Interviewer: The target is coenzyme PQQ synthesis protein D (PqqD) from Eubacteriales: MKIRDGFMLHEVAGQWVIVPLGERVVEFNGIMMLTESGALLWKVLEKDVSEEELVQAVLMEYFVDAETAKRDVREFIEDIRGKGLLE

The starting nanobody is: EVQLVESGGGLVQPGGSLRLSCAASGFSFRLYAMSWVRQAPGKGLEWIGRIGFDGRTRYNPSLQSLVTISRDNSKNTLYLQMNSLRAEDTATYYCARESFAFSNSLAYWGQGTTVTVSS

All structures and outcomes here are computed predictions, not measurements, and real binding may differ.

Numbering each chain sequentially, does the nanobody's R30G+N104P variant hold the target more tightly?

Designer: Seemingly not; its predicted grip loosens. In the starting design, our reference, CDR1's R30 rests against target V64 and CDR3's N104 grazes target M33. The variant cannot be placed reliably, so its contacts offer no explanation.

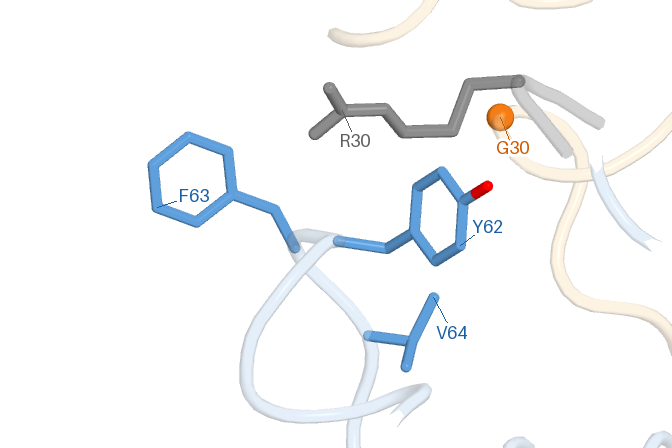
R30G near target Y62, F63 and V64, with the old side chain gray, the new one orange and target residues blue. Here and below, any dashes link polar atoms that lie close in one sampled model; the description keeps to bonds found in a majority of the models.

Interviewer: Does R30G alone make the binder stickier?

Designer: No, it is predicted to be about equally sticky, so the reference stays. Losing the contact with target V64 costs little, which points to N104P, or the combination, as the previous trial's problem.

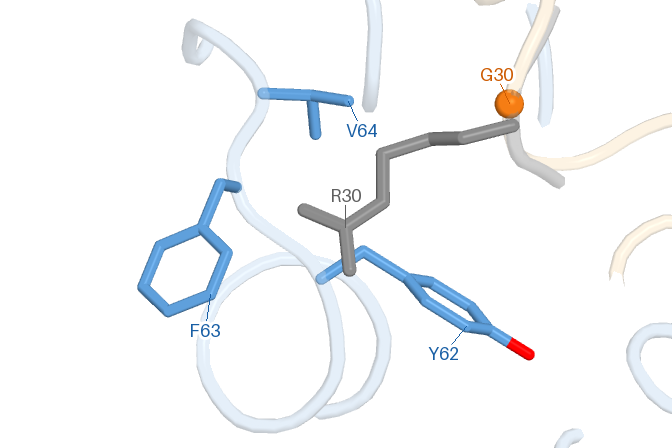
R30G beside target Y62, F63 and V64.

Interviewer: Your verdict on F53I+S103A: tighter, looser or the same?

Designer: Tighter, as modelled, and it becomes the reference. In CDR2, I53 keeps target Y62 but leaves E36 and S37. In CDR3, A103 keeps its backbone pairing with target M33 while shedding hydrogen bonds to Q15, L34 and T35. Those bonds may not repay the cost of stripping water from serine, though either swap could be responsible.

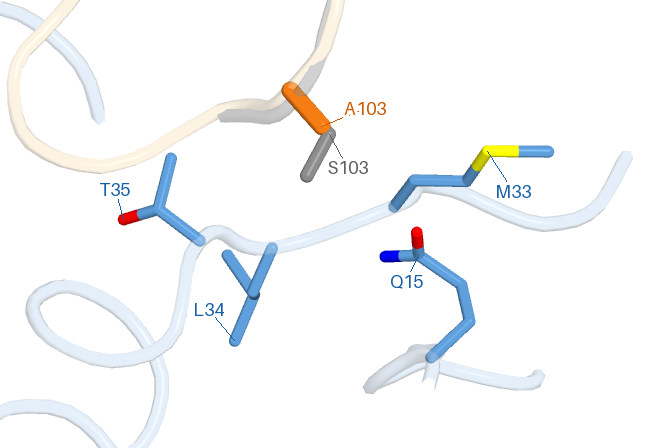
S103A with target Q15, M33, L34 and T35.

Interviewer: Is Y32H+A103Y a gain-of-binding variant?

Designer: No, it is expected to lose binding. Binder Y32 lies against target D72 and hydrogen-bonds to it, whereas the shorter histidine hardly reaches. Y103 retains alanine's contacts with target M33, so I suspect Y32H, without excluding the added bulk at 103.

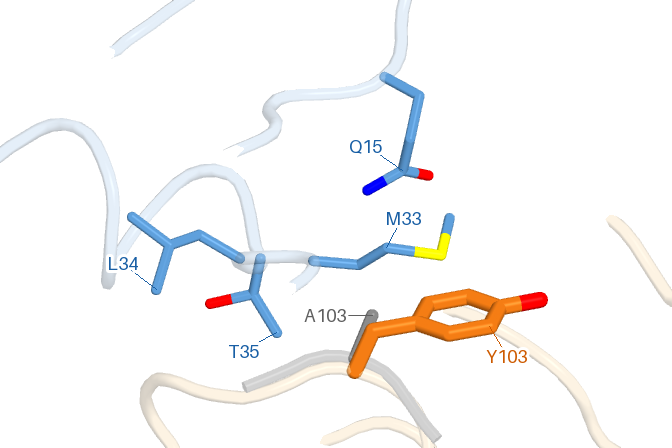
A103Y near target Q15, M33, L34 and T35.

Interviewer: Does S99K+F100H hold on more tightly?

Designer: Seemingly not; its computed grip loosens greatly. In CDR3, S99 hydrogen-bonds to target D79, while F100 nestles against target S37, L41 and D72. No dependable pose emerges for the variant. A long lysine and a more polar ring may both fit poorly here.

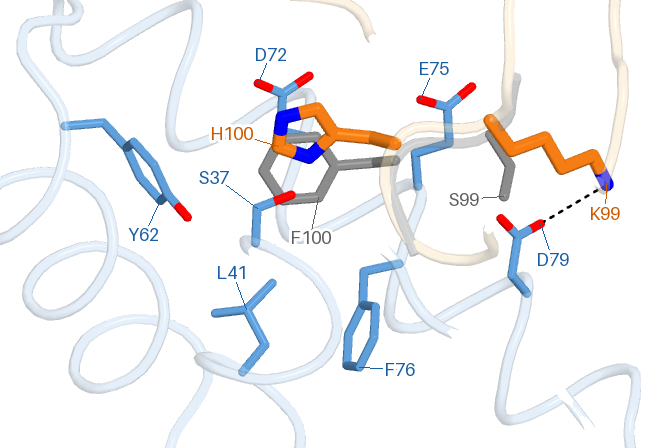
S99K+F100H among target S37, L41, D72 and D79.

Interviewer: Does F100H+A103I make it stickier?

Designer: No, far less sticky in the prediction, with no trustworthy placement. F100H recurs in another large loss, suggesting that histidine suits the patch around target L41 poorly. However, branched I103 could also disturb the pairing with target M33.

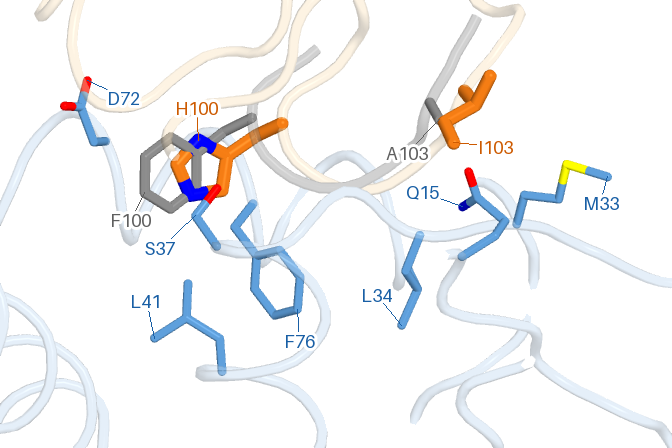
F100H+A103I among target M33, S37, L41 and F76.

Interviewer: Tighter, looser or the same for S105E?

Designer: Much tighter, by prediction, making it the reference. This CDR3 serine has no stable partner, whereas glutamate reaches target K83 and forms a salt bridge, the likely source of the gain. Binder S28 also picks up contacts with target V64 and D72.

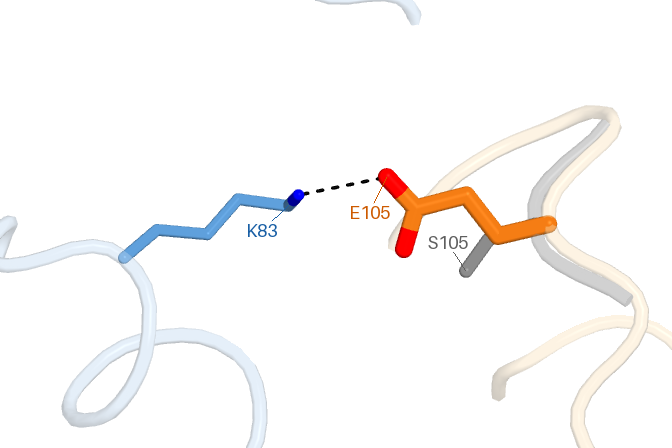
S105E beside target K83.

Interviewer: Should S28M+I53R count as gaining binding?

Designer: No, modelled binding falls. Methionine in CDR1 touches target V64 and T68 but forfeits serine's hydrogen bonds to D72. R53 gains a salt bridge with target E36, yet binder R30 and L31 both leave target V64. The new charge pair apparently cannot offset a disturbed CDR1.

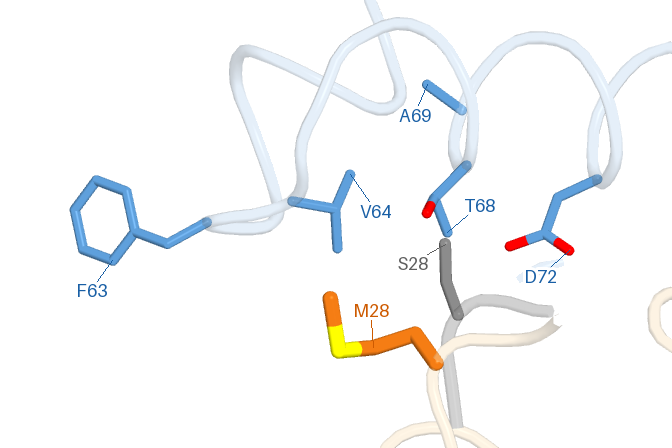
S28M near target V64, T68 and D72.

Interviewer: Does I53F+A103S grip more tightly?

Designer: Seemingly not; its predicted hold is far weaker. Restoring the original residues brings back phenylalanine's contact with target S37 and serine's hydrogen bonds to target Q15, L34 and T35, while binder F100 leaves target G38. Again, extra hydrogen bonds need not improve a design.

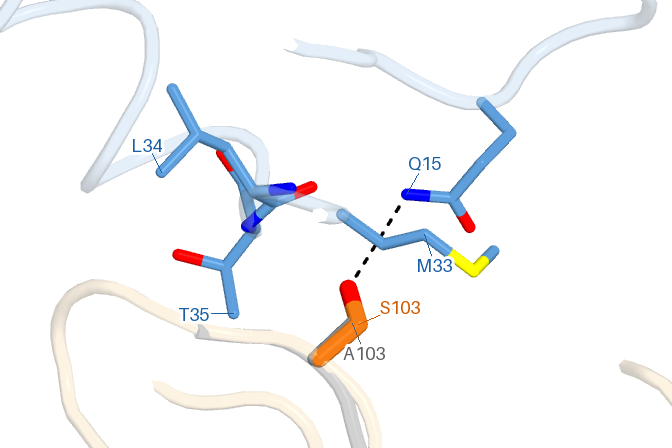
A103S with target Q15, M33, L34 and T35.

Interviewer: Is the binder stickier with I53F+A101P?

Designer: No, it is computed to be far less sticky, and its position is uncertain. CDR3's A101 pairs its backbone with target T35. Proline lacks an amide hydrogen and could break that pairing, although F53 may contribute too.

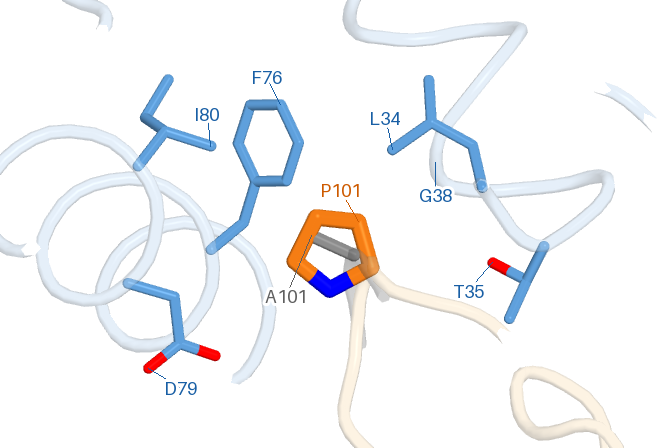
A101P near target L34, T35 and F76.

Interviewer: What is the verdict on F100S+A101H?

Designer: Far looser, as predicted, with no convincing pose. In the reference, both residues touch target F76 and bond through their backbones to target T35. Serine plausibly removes too much nonpolar surface, while histidine may crowd alanine's space.

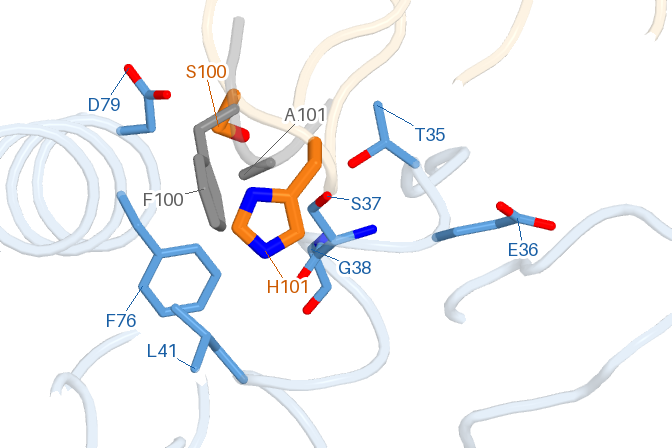
F100S+A101H laid onto the reference pose, near target T35, L41 and F76.

Interviewer: Does I53K+R58Q gain binding?

Designer: No, a large loss is expected. K53 forms a salt bridge with target E36 but gives up isoleucine's packing against target Y62. Also in CDR2, Q58 loses a faint touch on target Q15, and several CDR1 contacts disappear. Nonpolar packing may matter more than charge at 53.

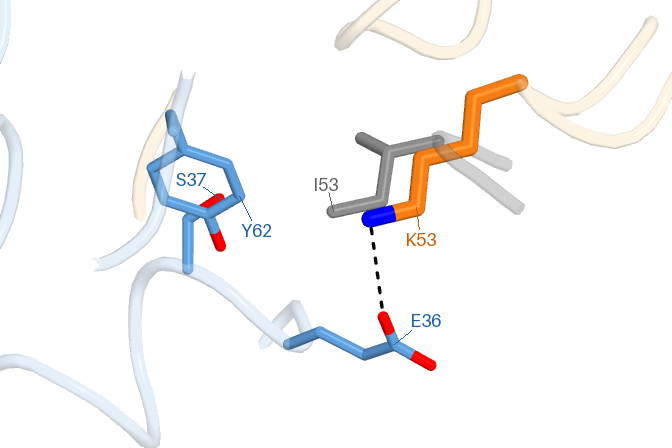
I53K beside target E36, S37 and Y62.

Interviewer: Does I53V+E105K hold the target more firmly?

Designer: Seemingly not; the modelled grip loosens. Valine preserves the contacts with target E36 and Y62. Lysine at 105 removes the salt bridge to target K83 and only skims D79, making the charge reversal the likelier cause.

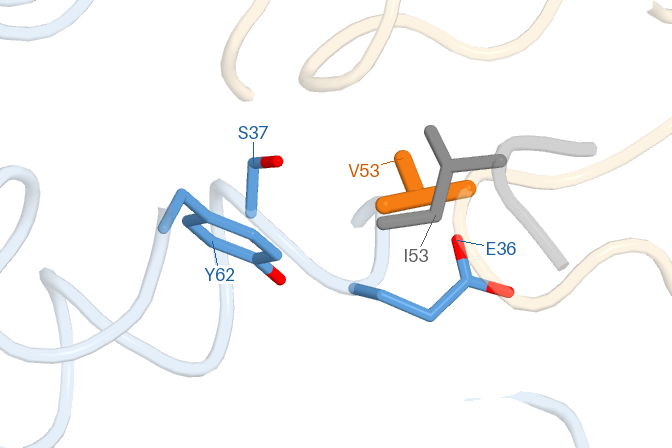
I53V beside target E36, S37 and Y62.

Interviewer: Does Y32N+A103I add stickiness?

Designer: No, predicted stickiness drops sharply. Without a reliable pose, I can only infer that asparagine is too short to replace tyrosine against target D72, or that isoleucine crowds the pairing with target M33.

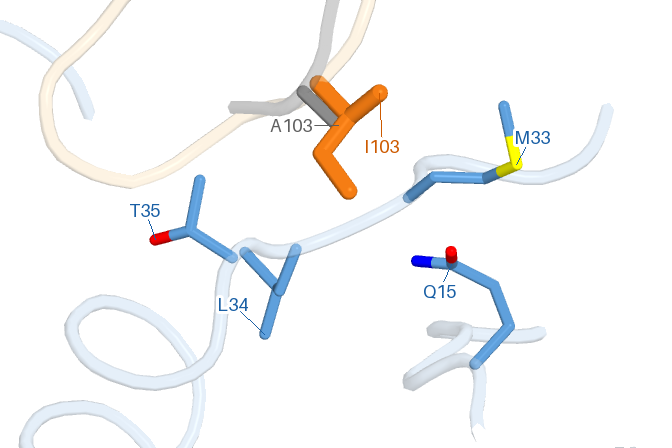
A103I near target Q15, M33, L34 and T35.

Interviewer: And S99T: tighter, looser or the same?

Designer: Much looser, as computed. Binder S99 now only brushes target T35, E75 and D79. Threonine hydrogen-bonds to D79, but binder E105 ends up near that same negative charge, and CDR1 loses contacts with target V64 and D72. One extra methyl group may shift how the loops sit.

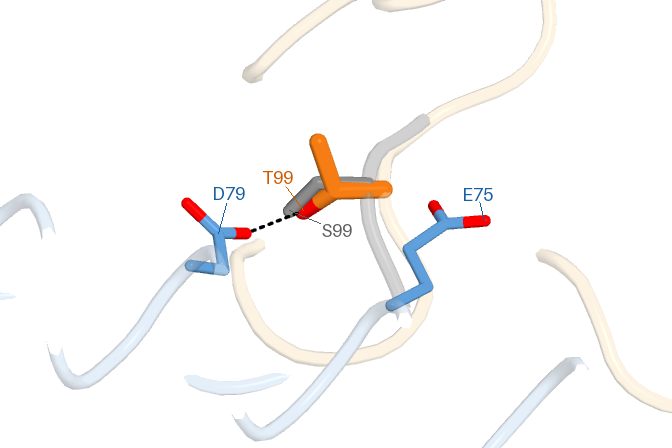
S99T with target E75 and D79.

Interviewer: Is A103D a gain-of-binding swap?

Designer: No, it loses binding in the prediction, despite keeping the contacts with target M33 and adding a hydrogen bond to Q15. The contacts don't explain this; partly burying a charge may be costly.

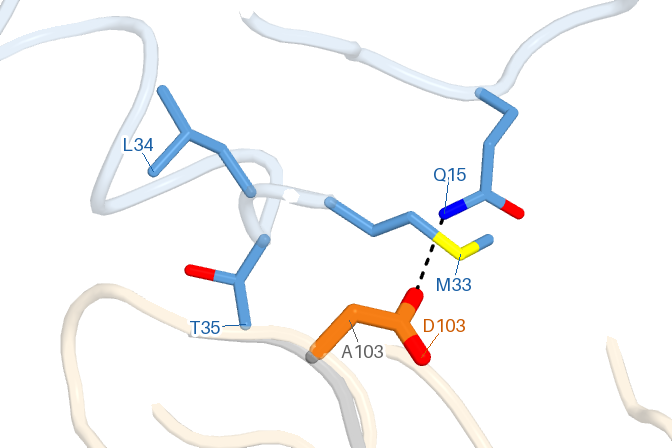
A103D near target Q15, M33, L34 and T35.

Interviewer: Does G52E+F100L hold on more tightly?

Designer: Seemingly yes; its predicted grip tightens, and it becomes the reference. Unlike glycine, E52 in CDR2 contacts target E36 and hydrogen-bonds to its backbone, while binder R56 gains a salt bridge to E36. L100 loses target L41 but keeps S37, D72 and F76, adding a backbone hydrogen bond with G38. The swaps' contributions cannot be separated.

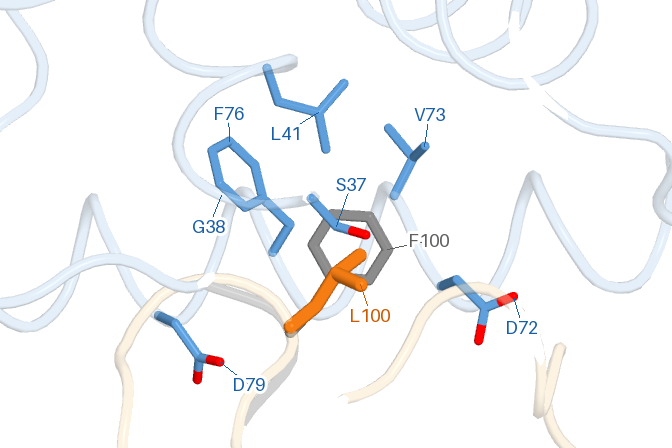
F100L among target S37, G38, L41, D72 and F76.

Interviewer: Does L31I+R58E make it stickier?

Designer: Yes, stickier as modelled, so both swaps are kept. In CDR1, I31 retains target S37, Y62 and D72 but loses V58 and V64. E58, like arginine, merely grazes target Q15. These contacts leave the improvement unexplained.

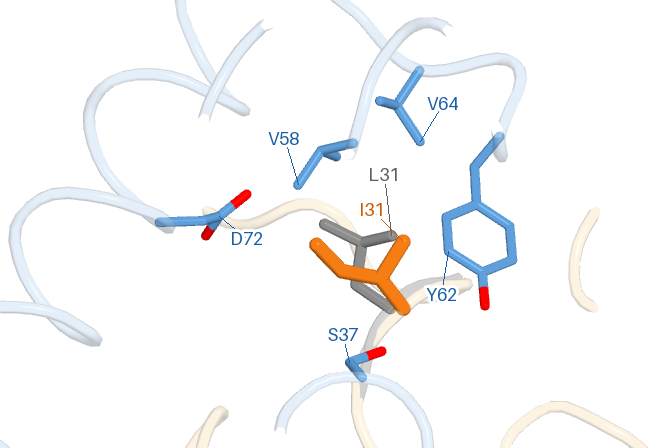
L31I among target S37, V58, Y62, V64 and D72.

Interviewer: Which design is best overall?

Designer: That last one, predicted to bind far better than the start, with a confidently modelled interface. It carries L31I+G52E+F53I+R58E+F100L+S103A+S105E: EVQLVESGGGLVQPGGSLRLSCAASGFSFRIYAMSWVRQAPGKGLEWIGRIEIDGRTEYNPSLQSLVTISRDNSKNTLYLQMNSLRAEDTATYYCARESLAFANELAYWGQGTTVTVSS

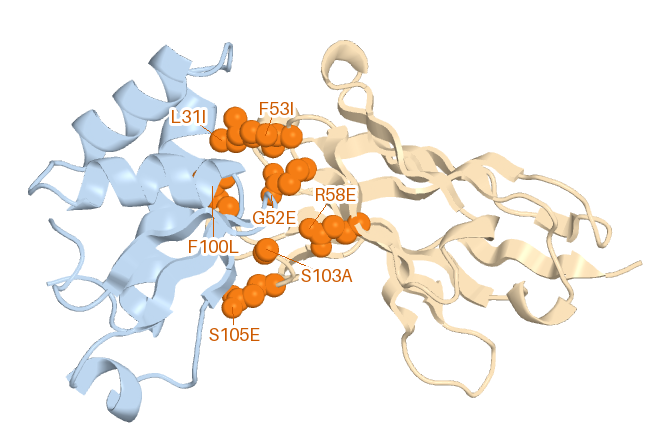
The final complex, with the target pale blue, the binder pale orange and side chains that differ from the start as orange spheres.

Interviewer: What does this target want from a binder?

Designer: The predictions favor a CDR3 whose backbone pairs with target M33, T35 and G38, with hydrophobic leucine or phenylalanine at 100 and small alanines at 101 and 103. Binder F102, never varied, covers target L34, I80 and L85. Complementary charges flank this core: binder R97 meets target E75, and glutamate at 105, the clearest single gain, meets target K83.

In the other loops, they favor S28 and Y32 hydrogen-bonding to target D72, isoleucines at 31 and 53 against target Y62, and E52 with R56 around target E36.

They disfavor threonine at binder position 99 and aspartate at 103. From paired swaps only, they also discourage polar residues at 100, proline or bulk at 101, bulk at 103, and positive charge at 53 or 105. An added hydrogen bond or salt bridge is not expected to help when it disrupts the surrounding fit.